# Reading a Binder Interface on CGI121

One tyrosine stands out on the target, the yeast-family EKC/KEOPS complex subunit CGI121. It sits on a helix, offering an aromatic ring, a hydroxyl and hydrophobic neighbors. The binder is a 65-residue miniprotein. The sequences, numbered along each chain, are:

Target: MQLPQFPGVNIEILLFQDVSNANDIRSKIAELPYAFIDARTICSVEQLMSAIYRVMIESKYNRLRTKSLHSEVLLALSPTSNIGEAFKKFGISDDTKNLIMIEINQDNDNSSLDKTVVNGEIVDFNDDNLQKNSDVNAIRKIYKIDQSVEFENISELSRATVNAIQLRGI

Starting binder: LEEAKRKVKERIEKHLGDDFEVDVLSVRRVKKDGEDKYLVKADLTTVSFGPNPFVFHINALLPVN

Backbone model:
Amino acid sequence: MQLPQFPGVNIEILLFQDVSNANDIRSKIAELPYAFIDARTICSVEQLMSAIYRVMIESKYNRLRTKSLHSEVLLALSPTSNIGEAFKKFGISDDTKNLIMIEINQDNDNSSLDKTVVNGEIVDFNDDNLQKNSDVNAIRKIYKIDQSVEFENISELSRATVNAIQLRGI
Amino acid sequence: LEEAKRKVKERIEKHLGDDFEVDVLSVRRVKKDGEDKYLVKADLTTVSFGPNPFVFHINALLPVN
């Protein structure tokens, strides 16, 4: 997809299920030009898109804290400013079964991401498929969402995560 | 109540800068852990990024002060 506000930026997002090679991916992750996110930590398209928009805003103002846009996505998702904590909380582990693979290309490059890096089934990247994989309790713990706050539906959880991403430090 | 919405809107706008237009839909005063807080629903629109805005939906819990 393209962000209309950032001409020349192309974003590819793939949701993989039944992944069999997460450990192999982790061993190579520093060499790969992709962000890899454990799907248990993402409850909505809006949660992920809000993090991506935050990265592009920080890039616009030359406020990036890391050397790649892909590591910035994990940092933007995180309620803390520690990149190591962000990777620990949102990154894939050796036993990750469902993951999201992201490539952010600038300059209207038509290169596409290499799907063969991940051994798994590609499914539509949408709220329905994300919600099948998400771990609500893990997400609440990561974002320190008050246990007394009752969520009647997943969209209220999503609103809380988007708040945490966009209003960090308020 | 309208004063609370205005204060919350200004606070969010100050934090986000010019990249978003903020629409505060509701504000309720609640108590959490002995502190007064605002329970806020708002929409954040990406207006500074051109003609095709994206709208982000938030629920926020903000200190009253």

That tyrosine is target Tyr53. In the starting model it meets the binder's Thr46, Phe54 and Phe56. Nearby are target Ile57, Lys60 and Tyr61; further along lie Arg159, Asn163 and a hydrophobic end formed by Leu167 and Ile170.

Structures and outcomes alike are computed here, not measured. Each candidate is compared with the parent, the best design so far. A candidate predicted to do better becomes the new parent; otherwise the parent stays.

## Strand 3 and the Asp19 loop

Does Phe54→Glu with Phe56→Leu impair binding of this binder to the target?

Prediction: Yes, binding is severely impaired. In the parent, binder Phe56 lies against target Glu46, Met49, Ser50, Tyr53 and Val162, while Phe54 meets Tyr53. The candidate's interface is not modelled reliably, so its new contacts cannot be read. A likely factor is the charged Glu replacing a hydrophobic ring beside Tyr53.

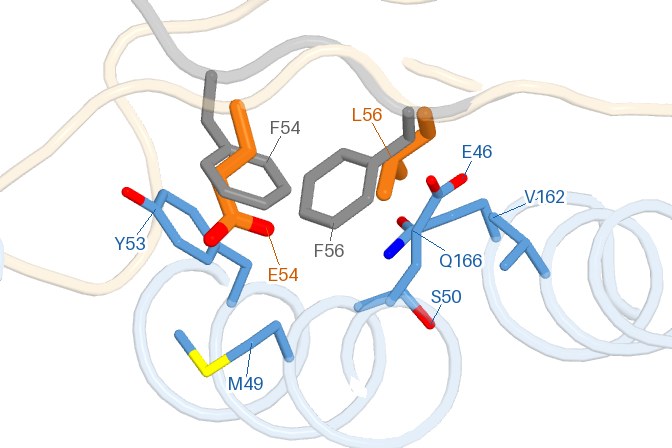
Phe54→Glu and Phe56→Leu laid onto the earlier pose, old side chains gray and new ones orange, with target Glu46, Met49, Ser50, Tyr53, Val162 and Gln166 in blue. Here and below, any dashes link polar atoms that lie close in one sampled model; some don't hold up in repeat predictions, and the text doesn't count them.

Would the Ile12→His, Asp19→Met variant bind the target less well than the parent?

Prediction: Yes, far less well. Binder Asp19, in a loop, forms a salt bridge with target Lys60, hydrogen-bonds to Tyr61 and touches Ile57. On helix 1, Ile12 rests against Leu167. No trustworthy arrangement emerges for the pair. Met carries no charge to pair with Lys60, which probably contributes, though His12 may share the blame.

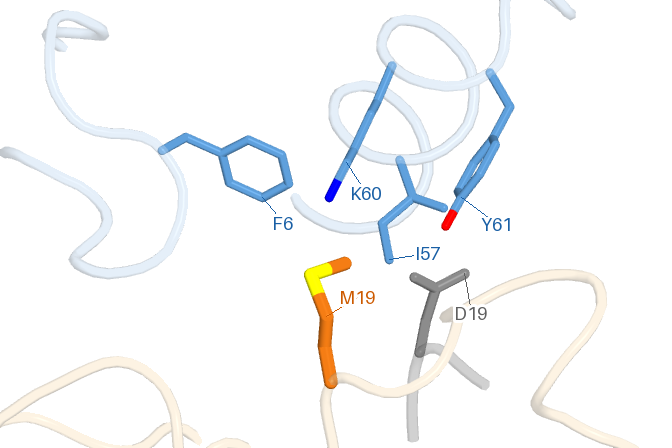
Asp19→Met beside target Phe6, Ile57, Lys60 and Tyr61.

## The C-terminal loop and His57

If we introduced Lys32→Phe and Ala60→Lys, should we expect the binder to improve?

Prediction: No, expect a steep decline. Binder Lys32 loses its hydrogen bond to target Ser148, and Phe32 finds no lasting partner. Binder Lys60 does gain contact with target Asn163, Leu167 and Ile170, where Ala60 only grazed the first two. Yet helix 1 loses Arg11 against Ile170, Ile12 against Leu167 and His15 against Gly169. The longer Lys may crowd this end.

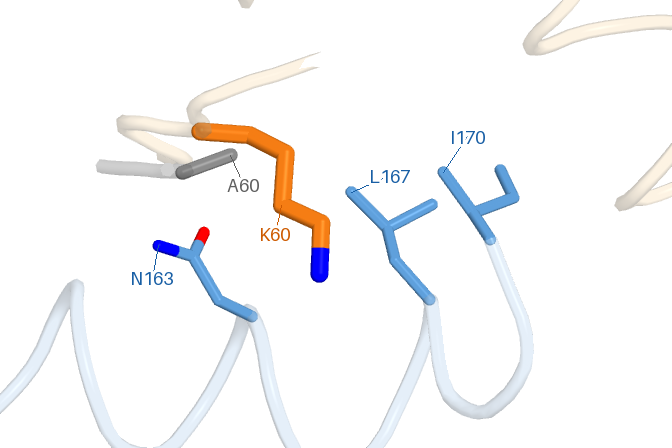
Ala60→Lys beside target Asn163, Leu167 and Ile170.

If we swap in the Gly50→Thr, His57→Trp variant, does the binder hold onto the target any differently?

Prediction: Yes, it loses hold badly. Binder His57, on strand 3, hydrogen-bonds to target Glu46 through both backbone and side chain, and also lies against Arg159. Gly50 has no steady contact. The model gives no dependable view of the replacements; Trp's greater bulk is a plausible problem at position 57.

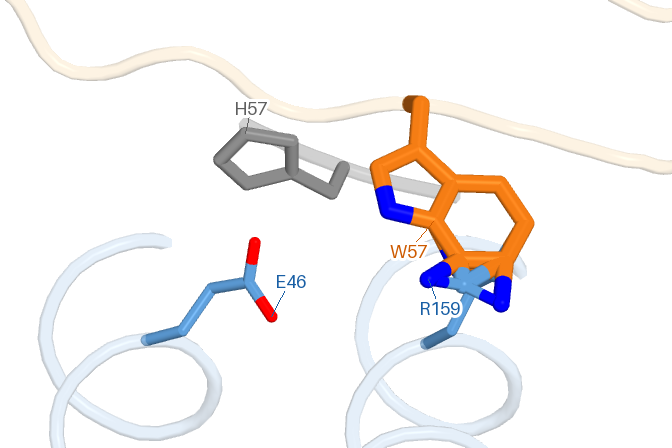
His57→Trp beside target Glu46 and Arg159.

## Helix 1 and the loops around it

Does Arg11→Lys with Leu16→Pro impair binding of this binder to the target?

Prediction: Yes, binding is severely impaired. Binder Leu16 covers target Gln166 and Leu167 from helix 1, and Arg11 reaches Ile170. How the candidate would sit remains unclear. Proline tends to break helices, so Pro16 is the likelier culprit, although the pair was not separated.

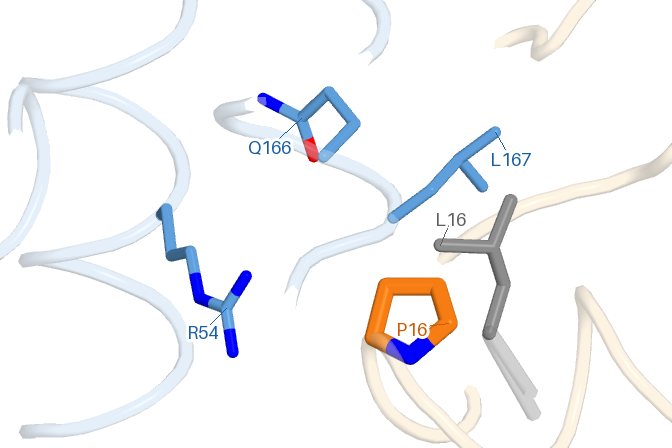
Leu16→Pro beside target Arg54, Gln166 and Leu167.

Would a variant with Arg11→Phe, Gly50→Leu, Pro51→Val and His57→Asp bind the target less well than the parent?

Prediction: Yes, far less well. Gly50 and Pro51 had no steady target contacts to lose, whereas binder His57 had its hydrogen bonds to target Glu46, and Arg11 its contact with Ile170. The new interface is unresolved. Asp57 would bring a negative charge toward negative Glu46, a probable penalty among four simultaneous mutations.

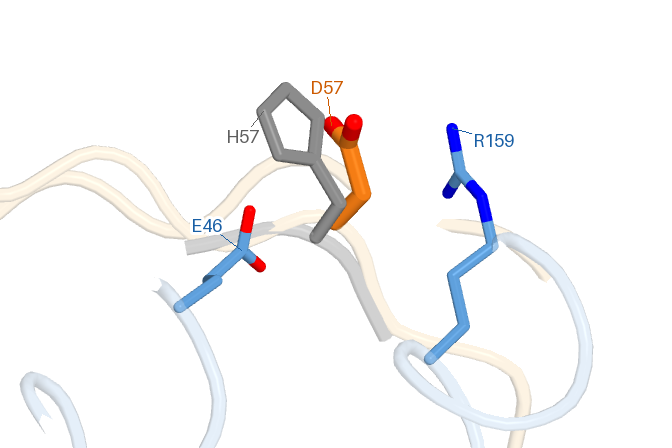
His57→Asp laid onto the earlier pose, beside target Glu46 and Arg159.

If we introduced Arg11→Tyr, Leu44→Pro, Phe49→His and Leu62→Lys, should we expect the binder to improve?

Prediction: No, expect a steep decline. In the parent, binder Phe49 meets target Gln5, Phe6 and Ile57; Leu44 meets Gln166; Arg11 and Leu62 both meet Ile170. The model cannot settle what replaces these contacts. Polar His49 and charged Lys62 probably suit the hydrophobic surroundings poorly, but four mutations cannot be ranked by blame.

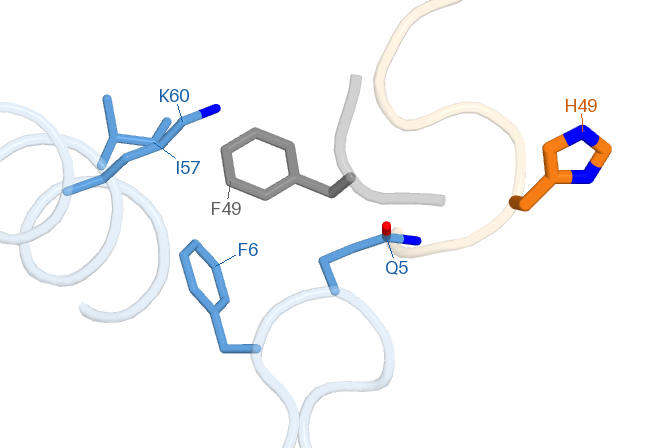
Phe49→His laid onto the earlier pose, beside target Gln5, Phe6, Ile57 and Lys60.

## The aromatic contacts near Ile57

If we swap in the Phe20→Leu, Pro53→Phe variant, does the binder hold onto the target any differently?

Prediction: Yes, it loses hold badly. Binder Phe20, on strand 1, rests against target Ile57; Pro53 makes only a glancing contact with Gln5. No clear replacement interface appears. Leu20 stays hydrophobic but is smaller and lacks the ring, which may matter here. Phe53 could also be responsible.

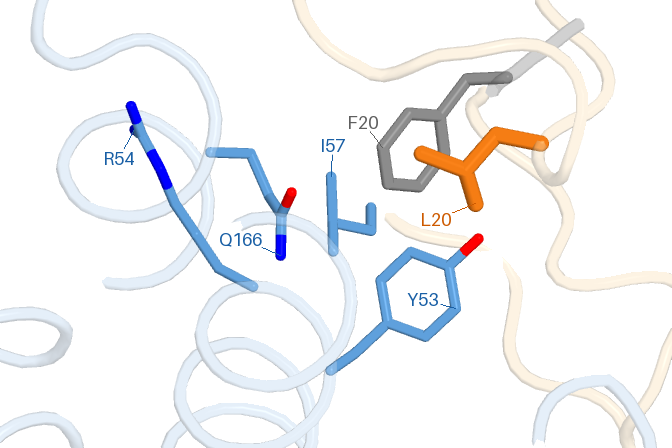
Phe20→Leu beside target Tyr53, Arg54, Ile57 and Gln166.

Does Ala42→Pro with Phe49→Met impair binding of this binder to the target?

Prediction: Yes, binding is impaired. This time the contacts are readable. Binder Met49 keeps target Gln5 but loses Phe6 and Ile57, while Pro42 grazes Arg159 just as Ala42 did. His15 gains a side-chain hydrogen bond to the backbone of Gln166, Phe54 reaches Ser50 and Phe56 reaches Gln166. Against that, Ile12 and Leu16 leave Leu167, and Asp19 leaves Ile57. Losing the aromatic ring at position 49 may explain part of the decline.

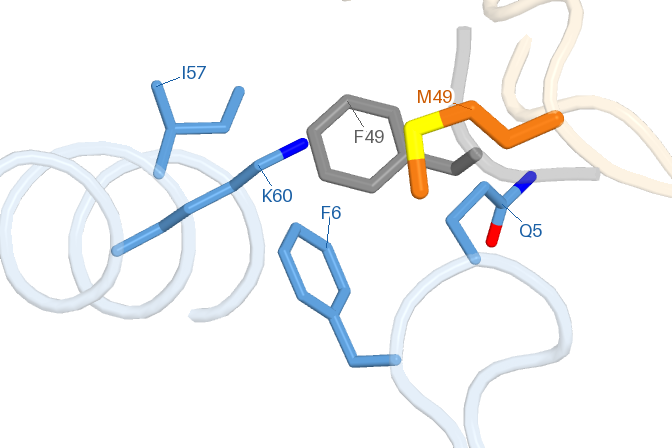
Phe49→Met beside target Gln5, Phe6, Ile57 and Lys60.

## Positions 11 and 32 at the edges

Would a variant with Arg11→Ser, Lys32→Phe, Ala42→Leu and Leu62→Gly bind the target less well than the parent?

Prediction: Yes, far less well. Binder Arg11 and Leu62 both cover target Ile170, Lys32 hydrogen-bonds to Ser148, and Ala42 lightly meets Arg159. The altered contacts remain undefined. Ser11 and Gly62 are much smaller than what they replace, so Ile170 may be left less covered.

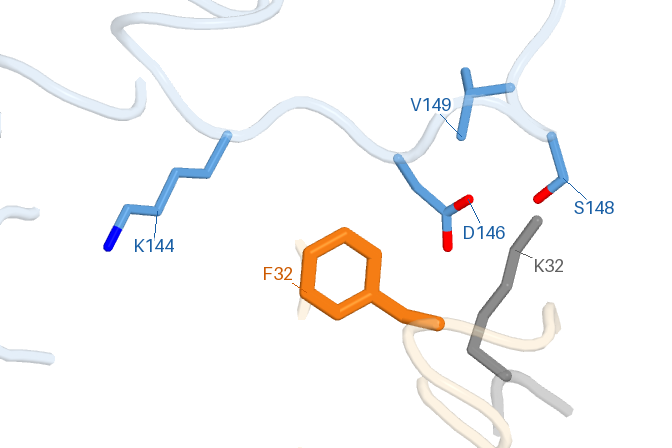
Lys32→Phe laid onto the earlier pose, beside target Lys144, Asp146, Ser148 and Val149.

If we introduced Arg11→Val and Lys32→Met, should we expect the binder to improve?

Prediction: No, expect no meaningful change. Val11 only skims target Ile170, and binder Met32 trades the hydrogen bond to Ser148 for contact with Asp146. His15 loses Gly169, Ile58 loses Leu167, and binder Lys41 comes near the like-charged Arg159. These shifts look mostly unfavorable, so the contacts do not explain why the prediction holds level. The parent stays.

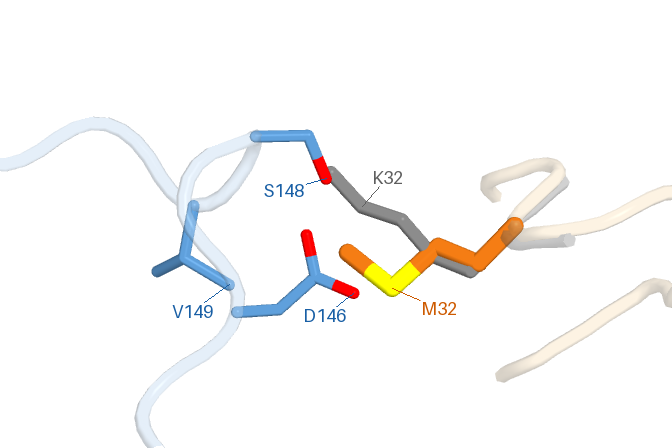
Lys32→Met beside target Asp146, Ser148 and Val149.

## Strands 2 and 3 with their loops

If we swap in the variant with Leu44→Ile, Ser48→Gln, Phe54→Tyr and Ala60→Arg, does the binder hold onto the target any differently?

Prediction: Yes, it loses hold badly. Binder Leu44 had met target Gln166, and Phe54 had met Tyr53; Ser48 and Ala60 had made only light contacts. The candidate's own contacts are too uncertain to interpret. Arg60 adds both bulk and charge near Leu167, a possible cost, but no single mutation is isolated.

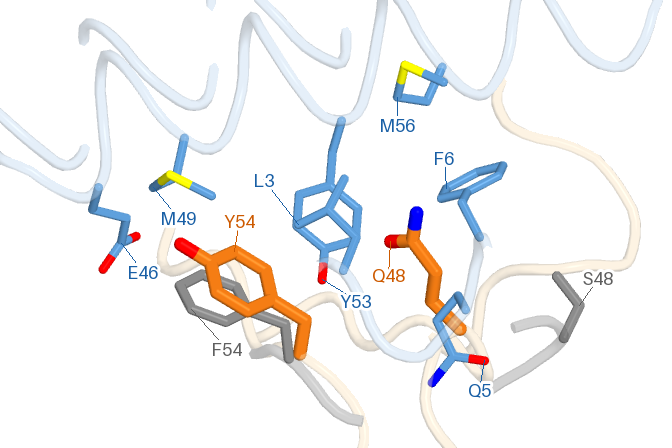
Phe54→Tyr and Ser48→Gln laid onto the earlier pose, beside target Leu3, Gln5, Phe6, Glu46, Met49, Tyr53 and Met56.

Does the set Leu16→Tyr, Phe49→Tyr, Asn52→Leu and Phe54→Tyr impair binding of this binder to the target?

Prediction: Yes, binding is severely impaired. The parent's Leu16 covers target Gln166 and Leu167, Phe49 meets Gln5, Phe6 and Ile57, Asn52 meets Pro4, and Phe54 meets Tyr53. What follows their replacement is not convincingly modelled. Three added tyrosines bring polar hydroxyls to hydrophobic contacts, which may be unfavorable.

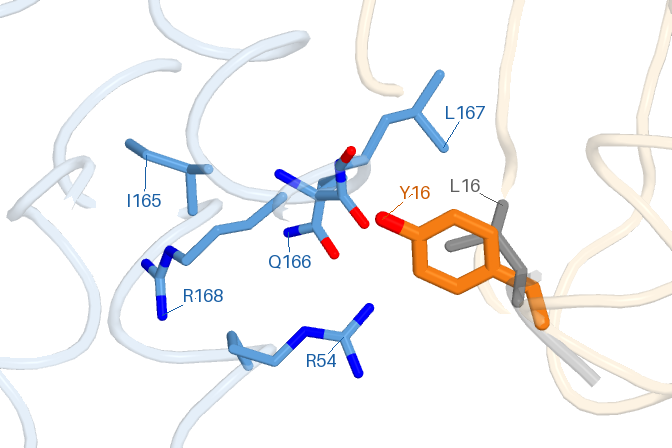
Leu16→Tyr laid onto the earlier pose, beside target Arg54, Ile165, Gln166, Leu167 and Arg168.

## Strand 1 and the Gln166 contact

Would the Arg11→Thr, Phe20→Lys variant bind the target less well than the parent?

Prediction: Yes, far less well. Binder Phe20 supplies a hydrophobic ring against target Ile57, and Arg11 touches Ile170. The model offers no firm picture of the new contacts. A charged Lys is a poor chemical match for Ile57, a likely contributor, with Thr11 also in play.

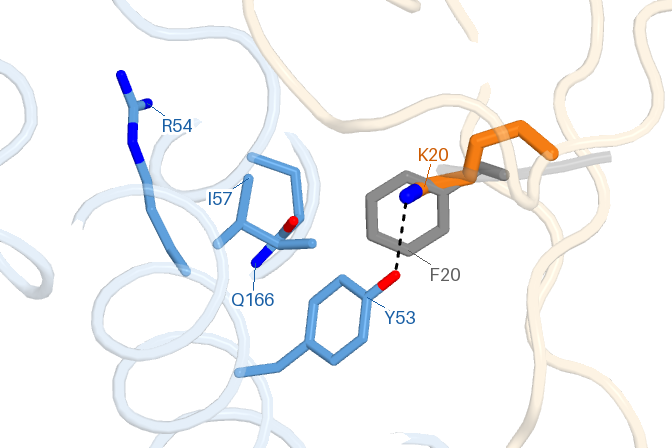
Phe20→Lys beside target Tyr53, Arg54, Ile57 and Gln166.

If we introduced Arg11→Lys and Leu44→Phe, should we expect the binder to improve?

Prediction: No, expect a decline. Lys11 still reaches target Ile170, and binder Phe44 keeps Gln166 while adding Leu167. The one recorded loss is Ile58 against Leu167. Phe44 may displace Ile58 there, but these contacts only partly account for the result.

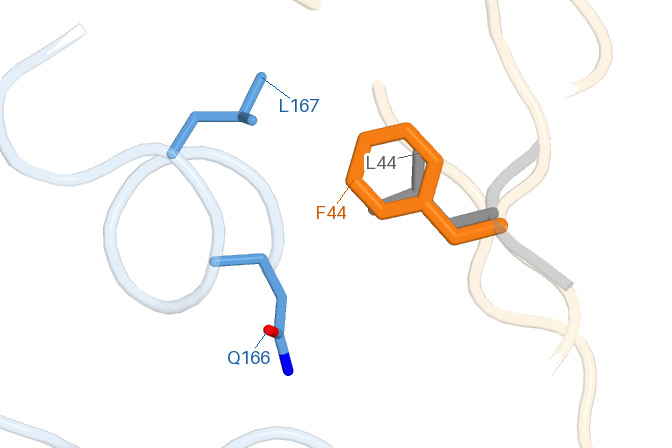
Leu44→Phe beside target Gln166 and Leu167.

## Facing Arg159 and Asn163

If we swap in the Phe54→Leu, Ile58→Thr variant, does the binder hold onto the target any differently?

Prediction: Yes, it holds on better. Binder Thr58 keeps target Val162, loses Leu167, and gains a backbone hydrogen bond to Arg159 plus a side-chain one to the backbone of Asn163. Leu54 gives up Tyr53 for light contact with Leu3 and Gln5. Elsewhere, Phe20 reaches Gln166 and Ala42's backbone bonds to Arg159, while Ile12 leaves Leu167, Phe56 leaves Val162 and binder Lys41 nears like-charged Arg159. Thr58's hydroxyl, absent from Ile, probably helps. Both mutations carry forward.

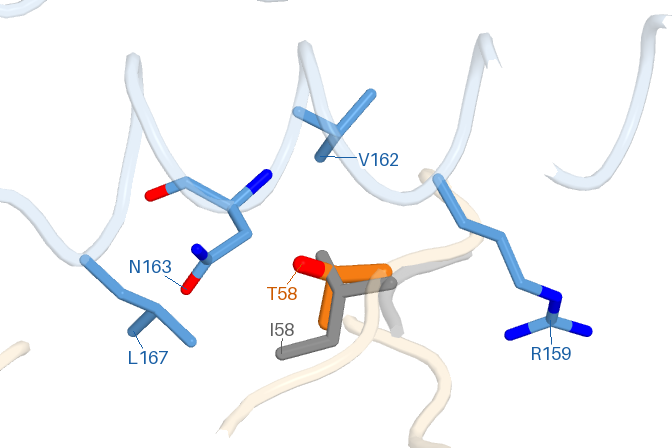
Ile58→Thr beside target Arg159, Val162, Asn163 and Leu167.

Does Asp18→Pro with Lys41→Leu impair binding of this binder to the target?

Prediction: No, it improves binding. Binder Leu41 now lies against target Arg159, where Lys41 had placed a second positive charge; removing that repulsion is a reasonable explanation. Pro18 lightly touches Tyr61. The backbones of Asp19, Val47 and Ser48 gain hydrogen bonds to Tyr53, while Ala42 loses its own to Arg159. Both mutations join the parent.

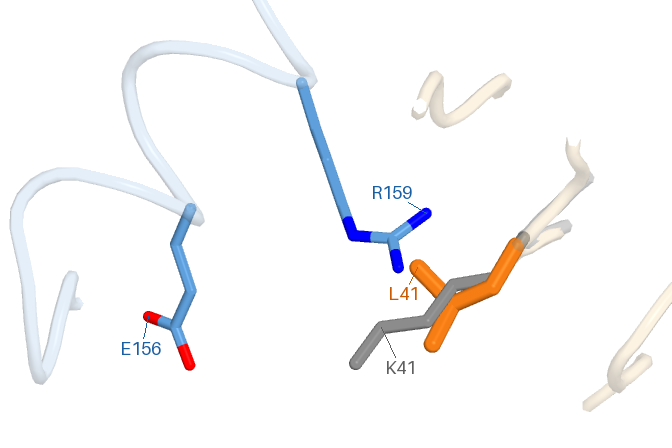
Lys41→Leu beside target Glu156 and Arg159.

## The Leu167 end

Would a variant with Leu1→Ser, Val8→Ser, Ile12→Leu and Ala60→Pro bind the target less well than the parent?

Prediction: No, it would bind better. Binder Leu12 shifts from target Ile170 to Leu167, where Pro60 and Thr58 now also make contact, and Phe56 regains Glu46 and Val162. Arg11 loses Ile170, Lys32 loses a salt bridge with Asp146, and His57 loses Arg159. Fuller hydrophobic cover of Leu167 may outweigh those losses. Ser1 and Ser8 touch nothing on the target, before or after. All four mutations are kept.

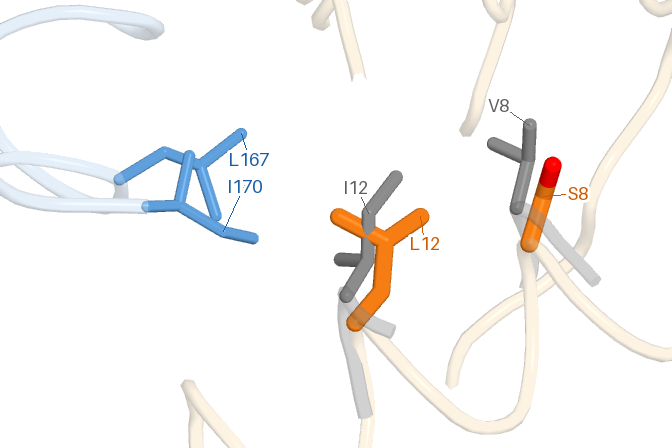
Ile12→Leu and Val8→Ser beside target Leu167 and Ile170.

## The finished interface

This last candidate is the best overall, predicted to bind far better than the starting design.

Final binder: SEEAKRKSKERLEKHLGPDFEVDVLSVRRVKKDGEDKYLVLADLTTVSFGPNPLVFHTNPLLPVN

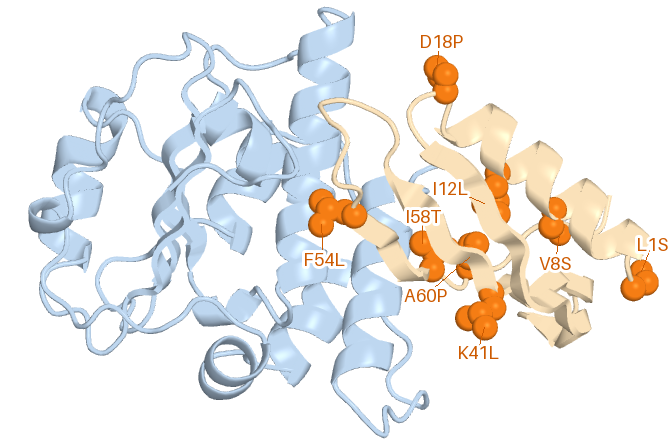
The whole final complex, target pale blue and binder pale orange, with side chains that differ from the start as orange spheres.

## What this target wants from a binder

Around target Tyr53 and Ile57, the predictions favor aromatic side chains at binder positions 20, 49 and 56. Every replacement tried there did worse, though always in company. Position 54 is different: Leu belongs to an improved pair, whereas Glu and Tyr appear only in failing sets.

Asp19 suits Lys60 and Tyr61 with its charge and hydrogen bonding. His57 suits Glu46; bulky Trp and acidic Asp both accompany large predicted losses. Near Arg159, a hydrophobic Leu41 looks preferable to another positive charge, and Thr58 can hydrogen-bond to Asn163's backbone.

At the Leu167 and Ile170 end, the predictions favor compact hydrophobic residues: Leu at 12, 16 and 62, and Pro at 60. Leu44 covers neighboring Gln166, and Pro, Ile and Phe there all came with declines. Long, charged side chains at 60 are best avoided, as is proline within helix 1. Positions 11 and 32 seem less demanding, since Val11 with Met32 changed little, but other combinations there fared badly. Because most mutations were tested together, these are preferences to test singly, not settled rules.